# Fitting a helical minibinder to a Hyphomicrobium DUF3572 protein

The chemical problem here is a surface that mixes grease with negative charge. The target, a DUF3572 domain-containing protein from an unclassified Hyphomicrobium, presents a largely helical face with hydrophobic side chains set among glutamates and aspartates. A binder has to cover the former while leaving the latter with water or a polar partner.

Target sequence: MCALKADRPKGLTREAAETIAIQAIGFLAEDPNRIGRFMALTGLEPDTLFAGAETAPVQVAVLDYLLSDESLLMVFSGHAALDPPAISAARALLDGAGHGGHD

Starting binder, 75 residues in three helices: SAREARRRRFAPFREWLGGKGEENLRELTALRDRFRARWEEAVREGPAAAGRIRSLEIQLDTVARLREFVRQAMA

Folding the sequences together gives this model.
Amino acid sequence: MCALKADRPKGLTREAAETIAIQAIGFLAEDPNRIGRFMALTGLEPDTLFAGAETAPVQVAVLDYLLSDESLLMVFSGHAALDPPAISAARALLDGAGHGGHD
Amino acid sequence: SAREARRRRFAPFREWLGGKGEENLRELTALRDRFRARWEEAVREGPAAAGRIRSLEIQLDTVARLREFVRQAMA
Repeated sequence: MCALKADRPKGLTREAAETIAIQAIGFLAEDPNRIGRFMALTGLEPDTLFAGAETAPVQVAVLDYLLSDESLLMVFSGHAALDPPAISAARALLDGAGHGGHD
Repeated sequence: SAREARRRRFAPFREWLGGKGEENLRELTALRDRFRARWEEAVREGPAAAGRIRSLEIQLDTVARLREFVRQAMA
């Protein structure tokens, strides 16, 4: 294990998280079977997927899909050169509803 | 060929995707234009925005591949 000397990636920006989600859409699209299954499971049509590609509901949905399928997640992780924890963190950031309403 | 066999197996999905090809390309072009504008802004900010520049370049590359995916489905 090569432990990073720096702090954990607490500086994940919304832009970086969105980039991960958009990469995930592109990864699925490289295989019509994968993106077809994703759209069938979510009920998304292609134009809705593309029109919403920068929206949280679509981005969370695609990341949830990958996070629910470990073998697919590992393939995406390797191709994108991302660790699964970064993908999970991106999903959590993008799904960040207003939980801090009292702060 | 393997490509041709795959096209035939997914013909109903490809036909549906390609049947709305102009709508799909329009949405992806709008997305590309928004990402490009953000990329241009980040480039103007200079080296301090290197991470954002890299992120936006990845986003732009992804949209280009999605546009190609739709074009192939329209063919």

All structures here are models, and computation alone decides whether a change counts as helping, hurting or preserving binding. Each mutant is built on the current lead, the best design up to that point, and compared with it.

## R6Q and R52T

The binder's R6, in helix 1, has no consistent partner, while R52 in helix 3 forms a salt bridge with the target's E15. With both replaced, the modelled interface holds about level, and the starting design remains the current lead. Q6 is as unengaged as R6, and T52 still touches E15 without the charge pairing, which suggests that this bridge is dispensable.

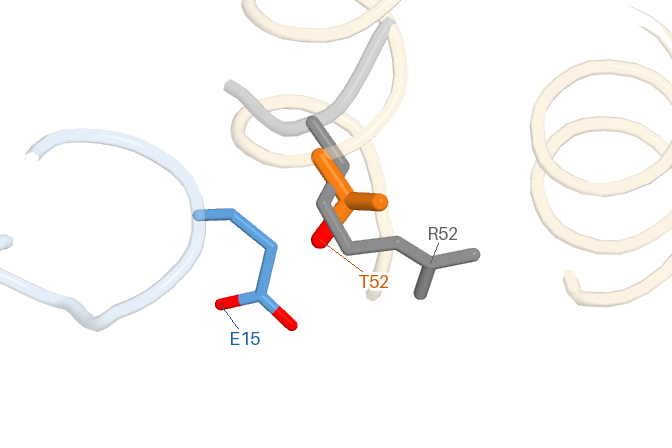
R52T beside the target's E15, with the old side chain in gray, the new one in orange and target residues in blue. These views use one predicted model apiece and draw its polar contacts as dashes; some don't hold up in repeat predictions, and the text doesn't count them.

## L56K

L56, in helix 3, only grazes the target's E15. The lysine mutant is expected to be a much weaker binder and is dropped. It yields no reliable docked structure, and so faint an original contact does not explain why. Perhaps the leucine supports the binder's own fold.

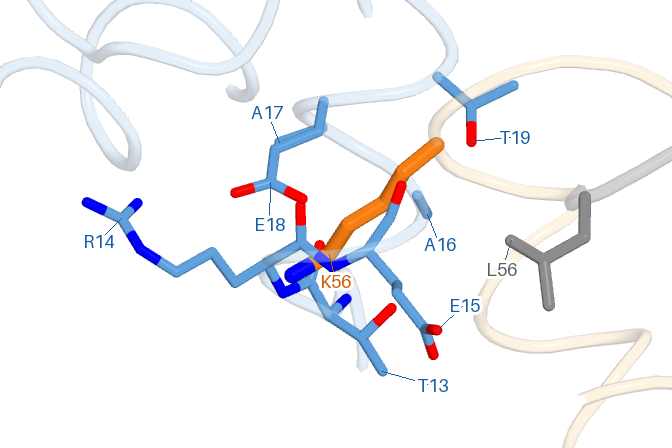
L56K overlaid on the earlier design's pose, near target residues R14, E15, E18 and T19.

## E27F

E27, in helix 2, lies against the target's F50 and A51. With phenylalanine there, the modelled interface improves, and this mutant becomes the current lead.

F27 keeps those neighbors and adds the target's D47. An aromatic ring probably covers this nonpolar patch better than a carboxylate, and it removes a negative charge near D47. Helix 1 also gains contacts: F10 reaches the target's P32, while W16 meets target L49 and hydrogen-bonds to the backbone of target L44.

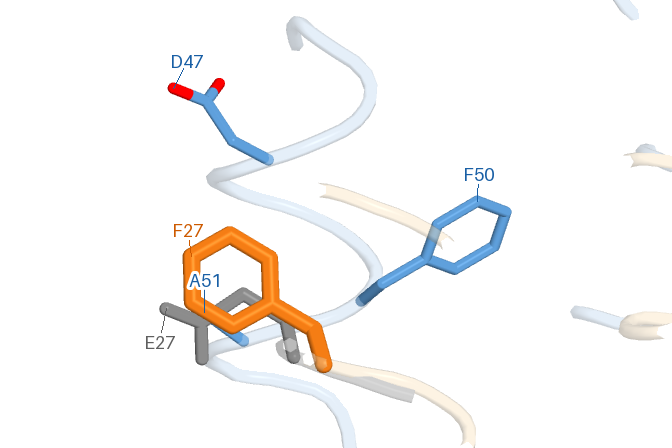
E27F with the target's D47, F50 and A51.

## E23V and L66A

E23 in helix 2 sits near the like-charged target D47, and L66 in helix 3 rests on the target's G26 and F50. This pair is expected to give a weaker binder, so neither is kept. V23 finds no lasting partner, and A66 merely brushes target A29. Lost leucine packing may outweigh any relief of repulsion, though the two effects cannot be separated.

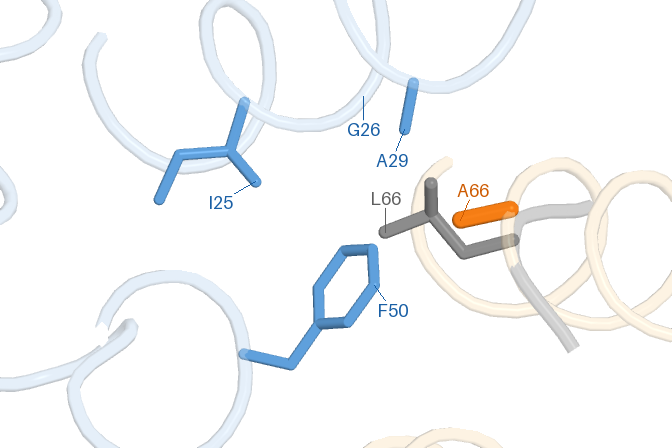
L66A with the target's I25, G26, A29 and F50.

## R9M and L66F

R9 in helix 1 makes only glancing contact with the target's P32, while L66 covers target G26 and F50. The modelled interface deteriorates sharply, and the current lead stands.

M9 is disengaged. F66 reaches the target's I25, A29 and F50, but the binder shifts and its W16 loses target I35, L44 and E45. The ring may be too bulky for the space that leucine fills.

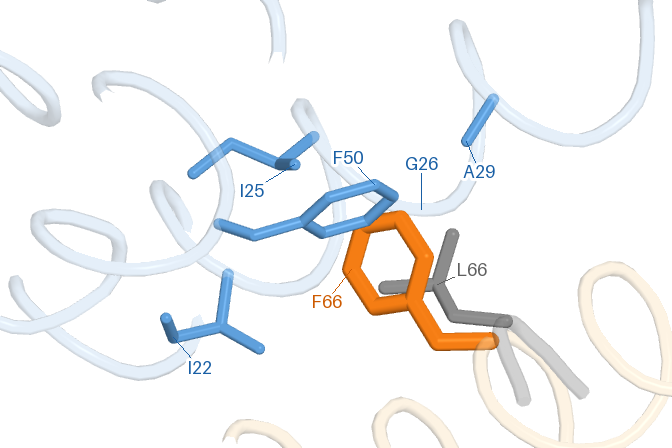
L66F among the target's I22, I25, G26, A29 and F50.

## E23K and F35H

Both changes fall in helix 2, where E23 is near the target's D47 and F35 touches target I22 and E54. The result is expected to be a far weaker binder and is set aside.

The new contacts look attractive: K23 forms a salt bridge with D47, and H35 hydrogen-bonds to E54 while staying against I22. However, the binder's W16 loses target I35, M39 and L44. Exposed polar bonds may be poor compensation for a hydrophobic ring and for that lost packing.

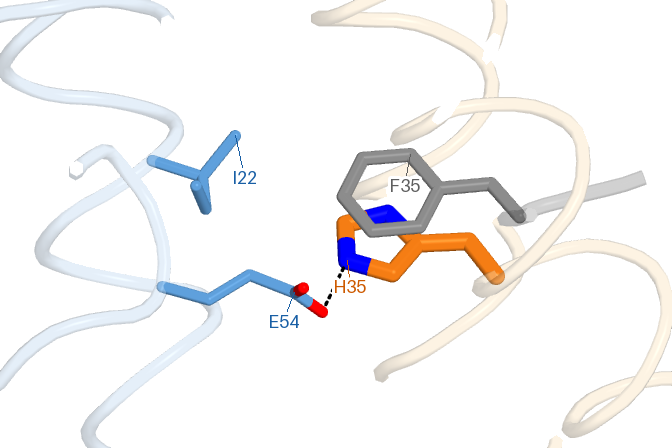
F35H with the target's I22 and E54.

## F35E and R65Y

F35 again starts against the target's I22 and E54, and R65 in helix 3 is ion-paired with target E30. Here the modelled interface deteriorates severely, and both changes are discarded. No trustworthy binding geometry emerges. A carboxylate between an isoleucine and a glutamate is a plausible culprit, but the tyrosine could contribute too.

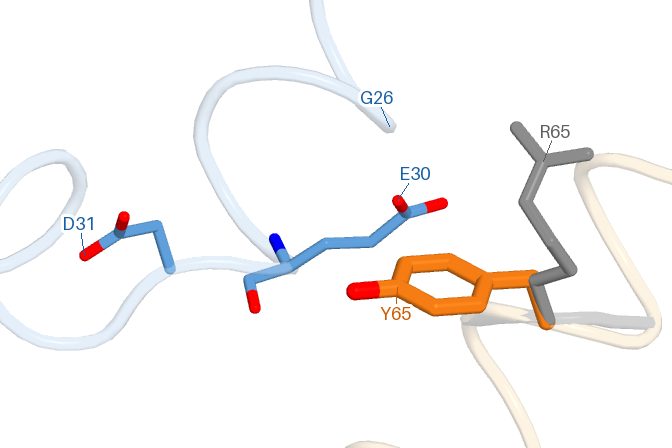
R65Y superimposed on the earlier design's pose, with the target's G26, E30 and D31.

## N24F and F27A

This mutant moves an aromatic ring one turn along helix 2. N24 touches the target's P46 and F50 and hydrogen-bonds to the backbone of target D47, while F27 covers target D47, F50 and A51. A much weaker binder is expected, so the current lead is unchanged.

F24 contacts P46, D47 and F50 but cannot make the side-chain hydrogen bond, and A27 falls out of contact. The binder's W16 loses several partners as well. These neighboring positions apparently need different chemistry.

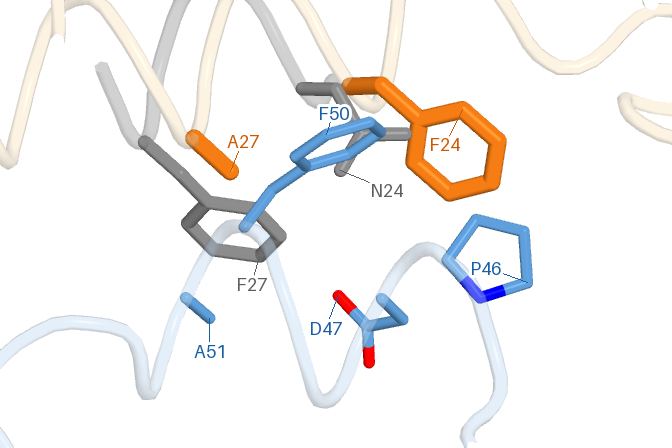
N24F and F27A with the target's P46, D47, F50 and A51.

## S55H and R65H

In helix 3, S55 scarcely reaches the target's T19, and R65 has its salt bridge to target E30. The double histidine mutant is expected to be a stronger binder and takes over as the current lead.

H55 spreads across the target's E15, A16 and T19. H65 gives up the salt bridge to lie against target G26 and A29, hydrogen-bonding to their backbone. Such small residues leave the helix surface accessible, which probably suits a flat, polar ring. This comparison cannot divide the credit between the histidines.

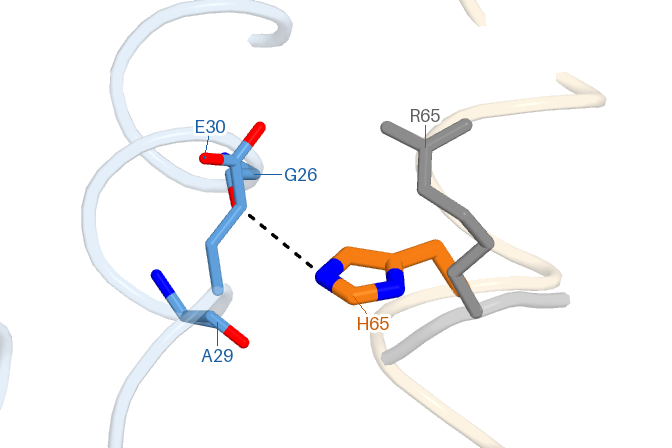
R65H with the target's G26, A29 and E30.

## H55S and L66E

H55 covers the target's E15, A16 and T19, and L66 now sits against target I25 and G26. With serine and glutamate in their places, the modelled interface deteriorates drastically, and the mutant is rejected. It has no dependable pose. Burying a charge at position 66 is likely costly, although the histidine is lost at the same time.

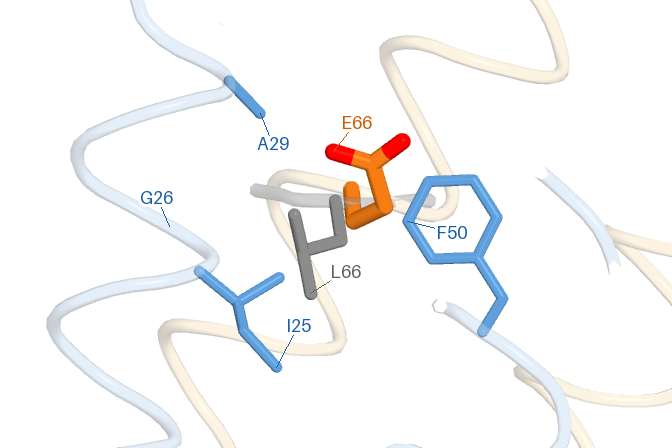
L66E placed on the earlier design's pose, with the target's I25, G26, A29 and F50.

## L31H

L31, in helix 2, leans on the target's E54. Histidine here is expected to make a far weaker binder and is not retained. The complex cannot be placed with confidence, so there are no new contacts to interpret. Despite its acidic neighbor, this position may need leucine to continue the hydrophobic stripe between the binder's F27 and F35.

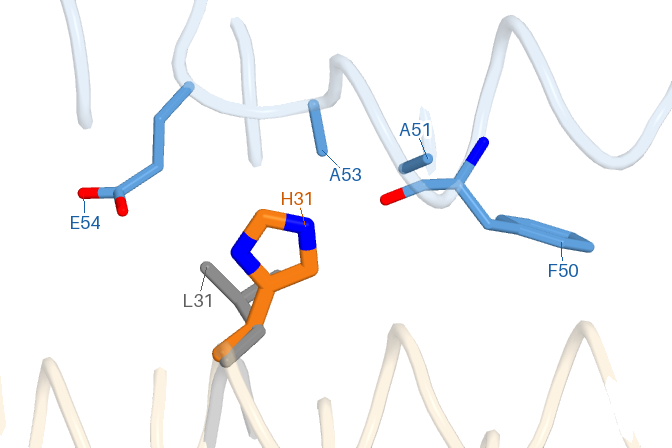
L31H mapped onto the earlier design's pose, with the target's F50, A51, A53 and E54.

## A50S and Q59Y

In helix 3, A50 has no regular target contact, while Q59 touches and hydrogen-bonds to the target's T19. The modelled interface deteriorates greatly, leaving the current lead in place.

S50 stays out of the interface, and Y59 contacts target T19 and I22 without the hydrogen bond. The binder moves, and N24 loses its bond to target D47, F35 loses target I22, and H55 loses target E15. A rigid, bulky ring at 59 may be wedging the partners out of register.

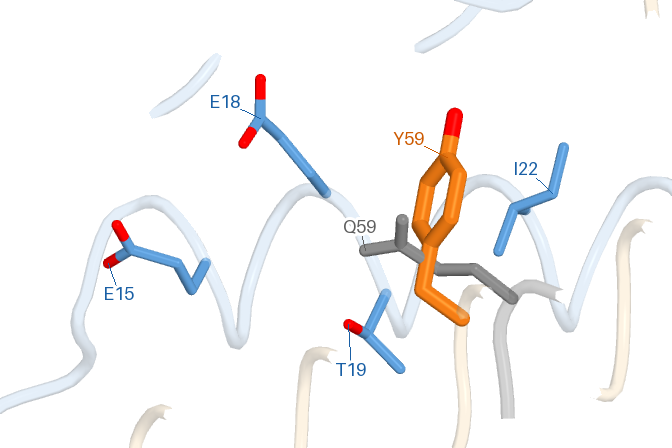
Q59Y with the target's E15, E18, T19 and I22.

## F10H and L28I

F10 in helix 1 rests on the target's P32, and L28 in helix 2 on target F50. This mutant is expected to be a weaker binder and goes no further. H10 lets go of P32, whereas I28 still touches F50. The binder's H65 also loses its packing against target G26 and its bond to target A29. Either reduced proline coverage or the altered branching at 28 could be responsible.

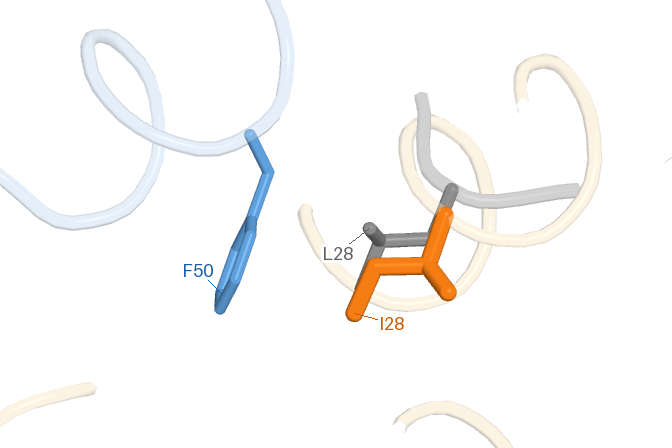
L28I against the target's F50.

## T62I and H65R

T62 in helix 3 touches the target's I22, and H65 is hydrogen-bonded to the backbone at target G26 and A29. Changing both makes the modelled interface deteriorate substantially, so neither change survives.

I62 contacts target I22 and Q23. R65 regains the salt bridge with target E30 but abandons the backbone bonds, and the binder's R9, F13 and F69 each lose contact with a target residue. This fits a preference for histidine at 65, though the larger residue at 62 may share the blame.

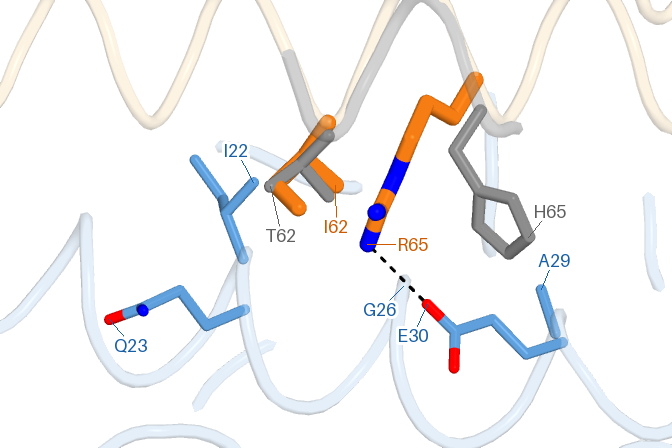
T62I and H65R with the target's I22, Q23, G26, A29 and E30.

## W16H and Q59K

By now W16 in helix 1 lies against the target's G36, and Q59 still hydrogen-bonds to target T19. The modelled interface improves, and both changes enter the current lead.

H16 hydrogen-bonds to the backbone of G36 and nestles against target M39, A40 and P46. The smaller ring may let helix 1 settle closer, since P12 gains target N33 and F13 gains target P32 and P46. K59 lies along target T19 and I22, where its flexible chain may fit more easily than tyrosine, and its charge suits an acidic neighborhood. Neither change is tested alone. The salt bridge from R52 to target E15 disappears, again suggesting that it matters little.

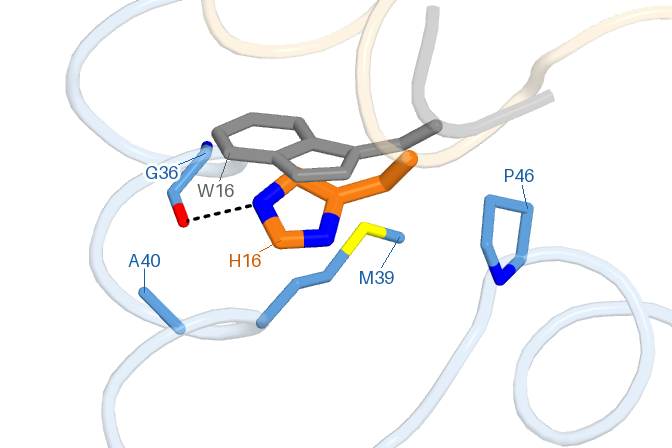
W16H with the target's G36, M39, A40 and P46.

## I58Y and K59V

These helix 3 neighbors flank the target's T19, with I58 also touching target Q23 and K59 touching target I22. A much weaker binder is expected, and the pair is dropped. No convincing docked arrangement is found. Tyrosine might crowd the target helix, or valine might be too short to replace lysine, but no contacts are available to decide.

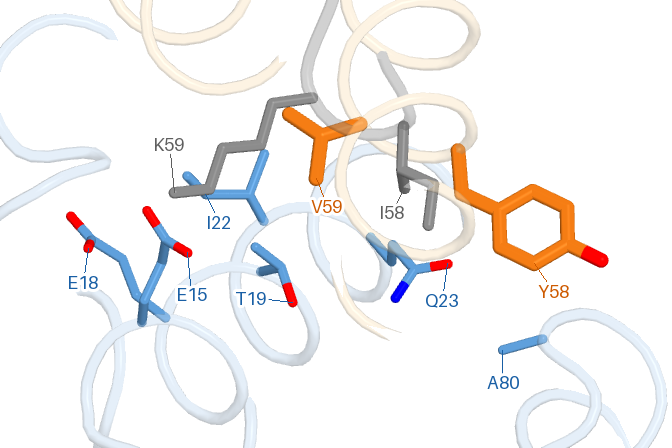
I58Y and K59V near the target's E18, T19, I22 and Q23.

## H55S

H55 now hydrogen-bonds to the target's T19 besides covering target E15, A16 and T19. Reverting it alone is expected to give a weaker binder, so histidine stays.

S55 still touches E15 and T19 but loses A16 and the hydrogen bond. A new salt bridge from K59 to target E18 does not make up the difference. This isolates a benefit from H55, probably due to its reach and polar ring.

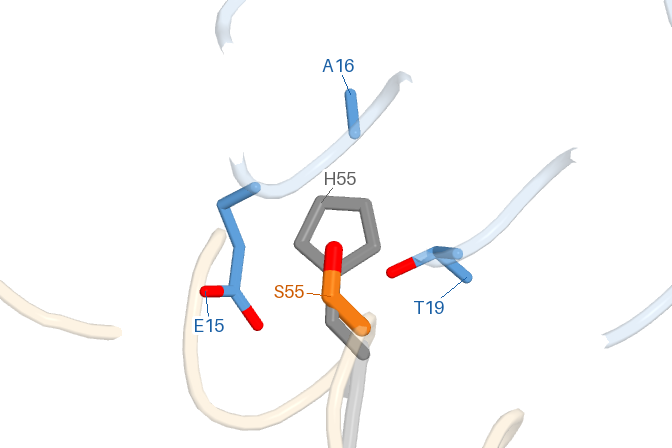
H55S with the target's E15, A16 and T19.

## L17V

L17, in helix 1, sits against the target's P46. With valine, the modelled interface deteriorates heavily, and the current lead is retained. The mutant has no credible pose. Valine is shorter and less comfortable in a helix, so it may compromise both the proline contact and the local fold.

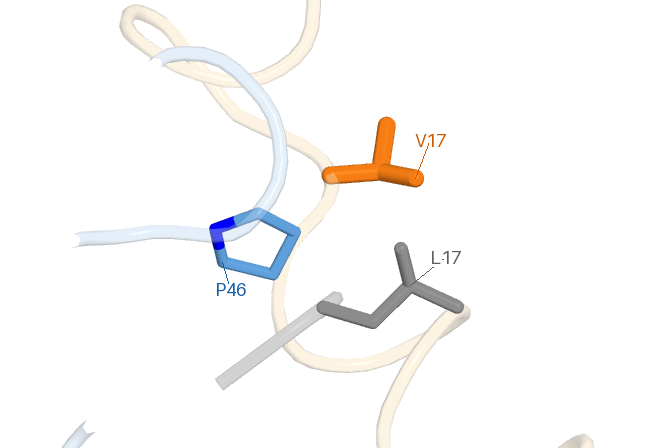
L17V overlaid on the earlier design's pose, beside the target's P46.

## The resulting design

The best design overall carries W16H, E27F, S55H, Q59K and R65H. It is expected to be a much stronger binder than the start, and its interface is predicted with confidence.

Final sequence: SAREARRRRFAPFREHLGGKGEENLRFLTALRDRFRARWEEAVREGPAAAGRIRHLEIKLDTVAHLREFVRQAMA

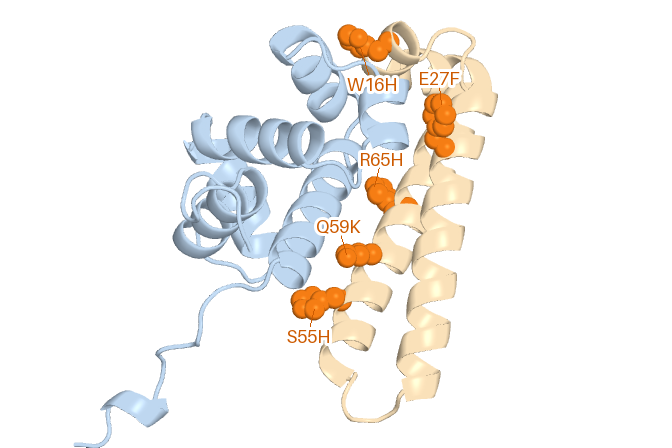
The whole final complex, with the target in pale blue, the binder in pale orange and side chains that differ from the start as orange spheres.

## What this target wants

The predictions favor hydrophobic coverage around the target's P46 and F50, supplied by the binder's F13, L17, F27, L28, L66 and V70, with N24 bonding to the backbone of target D47. Single changes support phenylalanine at 27 and leucine at 17, 31 and 56. Paired changes point, less firmly, to keeping F10 over target P32, F35 against target I22 and a leucine-sized residue at 66.

Compact polar rings are favored where the target helices offer small side chains or accessible backbone: H55 at target A16 and T19, H16 at target G36, and H65 at target G26 and A29. Only H55 has been isolated. Along target T19 and I22, the favored design uses I58, a flexible K59 and a small T62.

The models argue against bulky aromatics at binder positions 58, 59 and 66, and against polar or charged replacements in the hydrophobic stripe. The binder's R34 and R38 pair with target E54 throughout the start and final comparison but are untested, and bridges to target E15 and E30 appear expendable. However acidic this surface looks, the predictions give no reason to trade close packing for another salt bridge.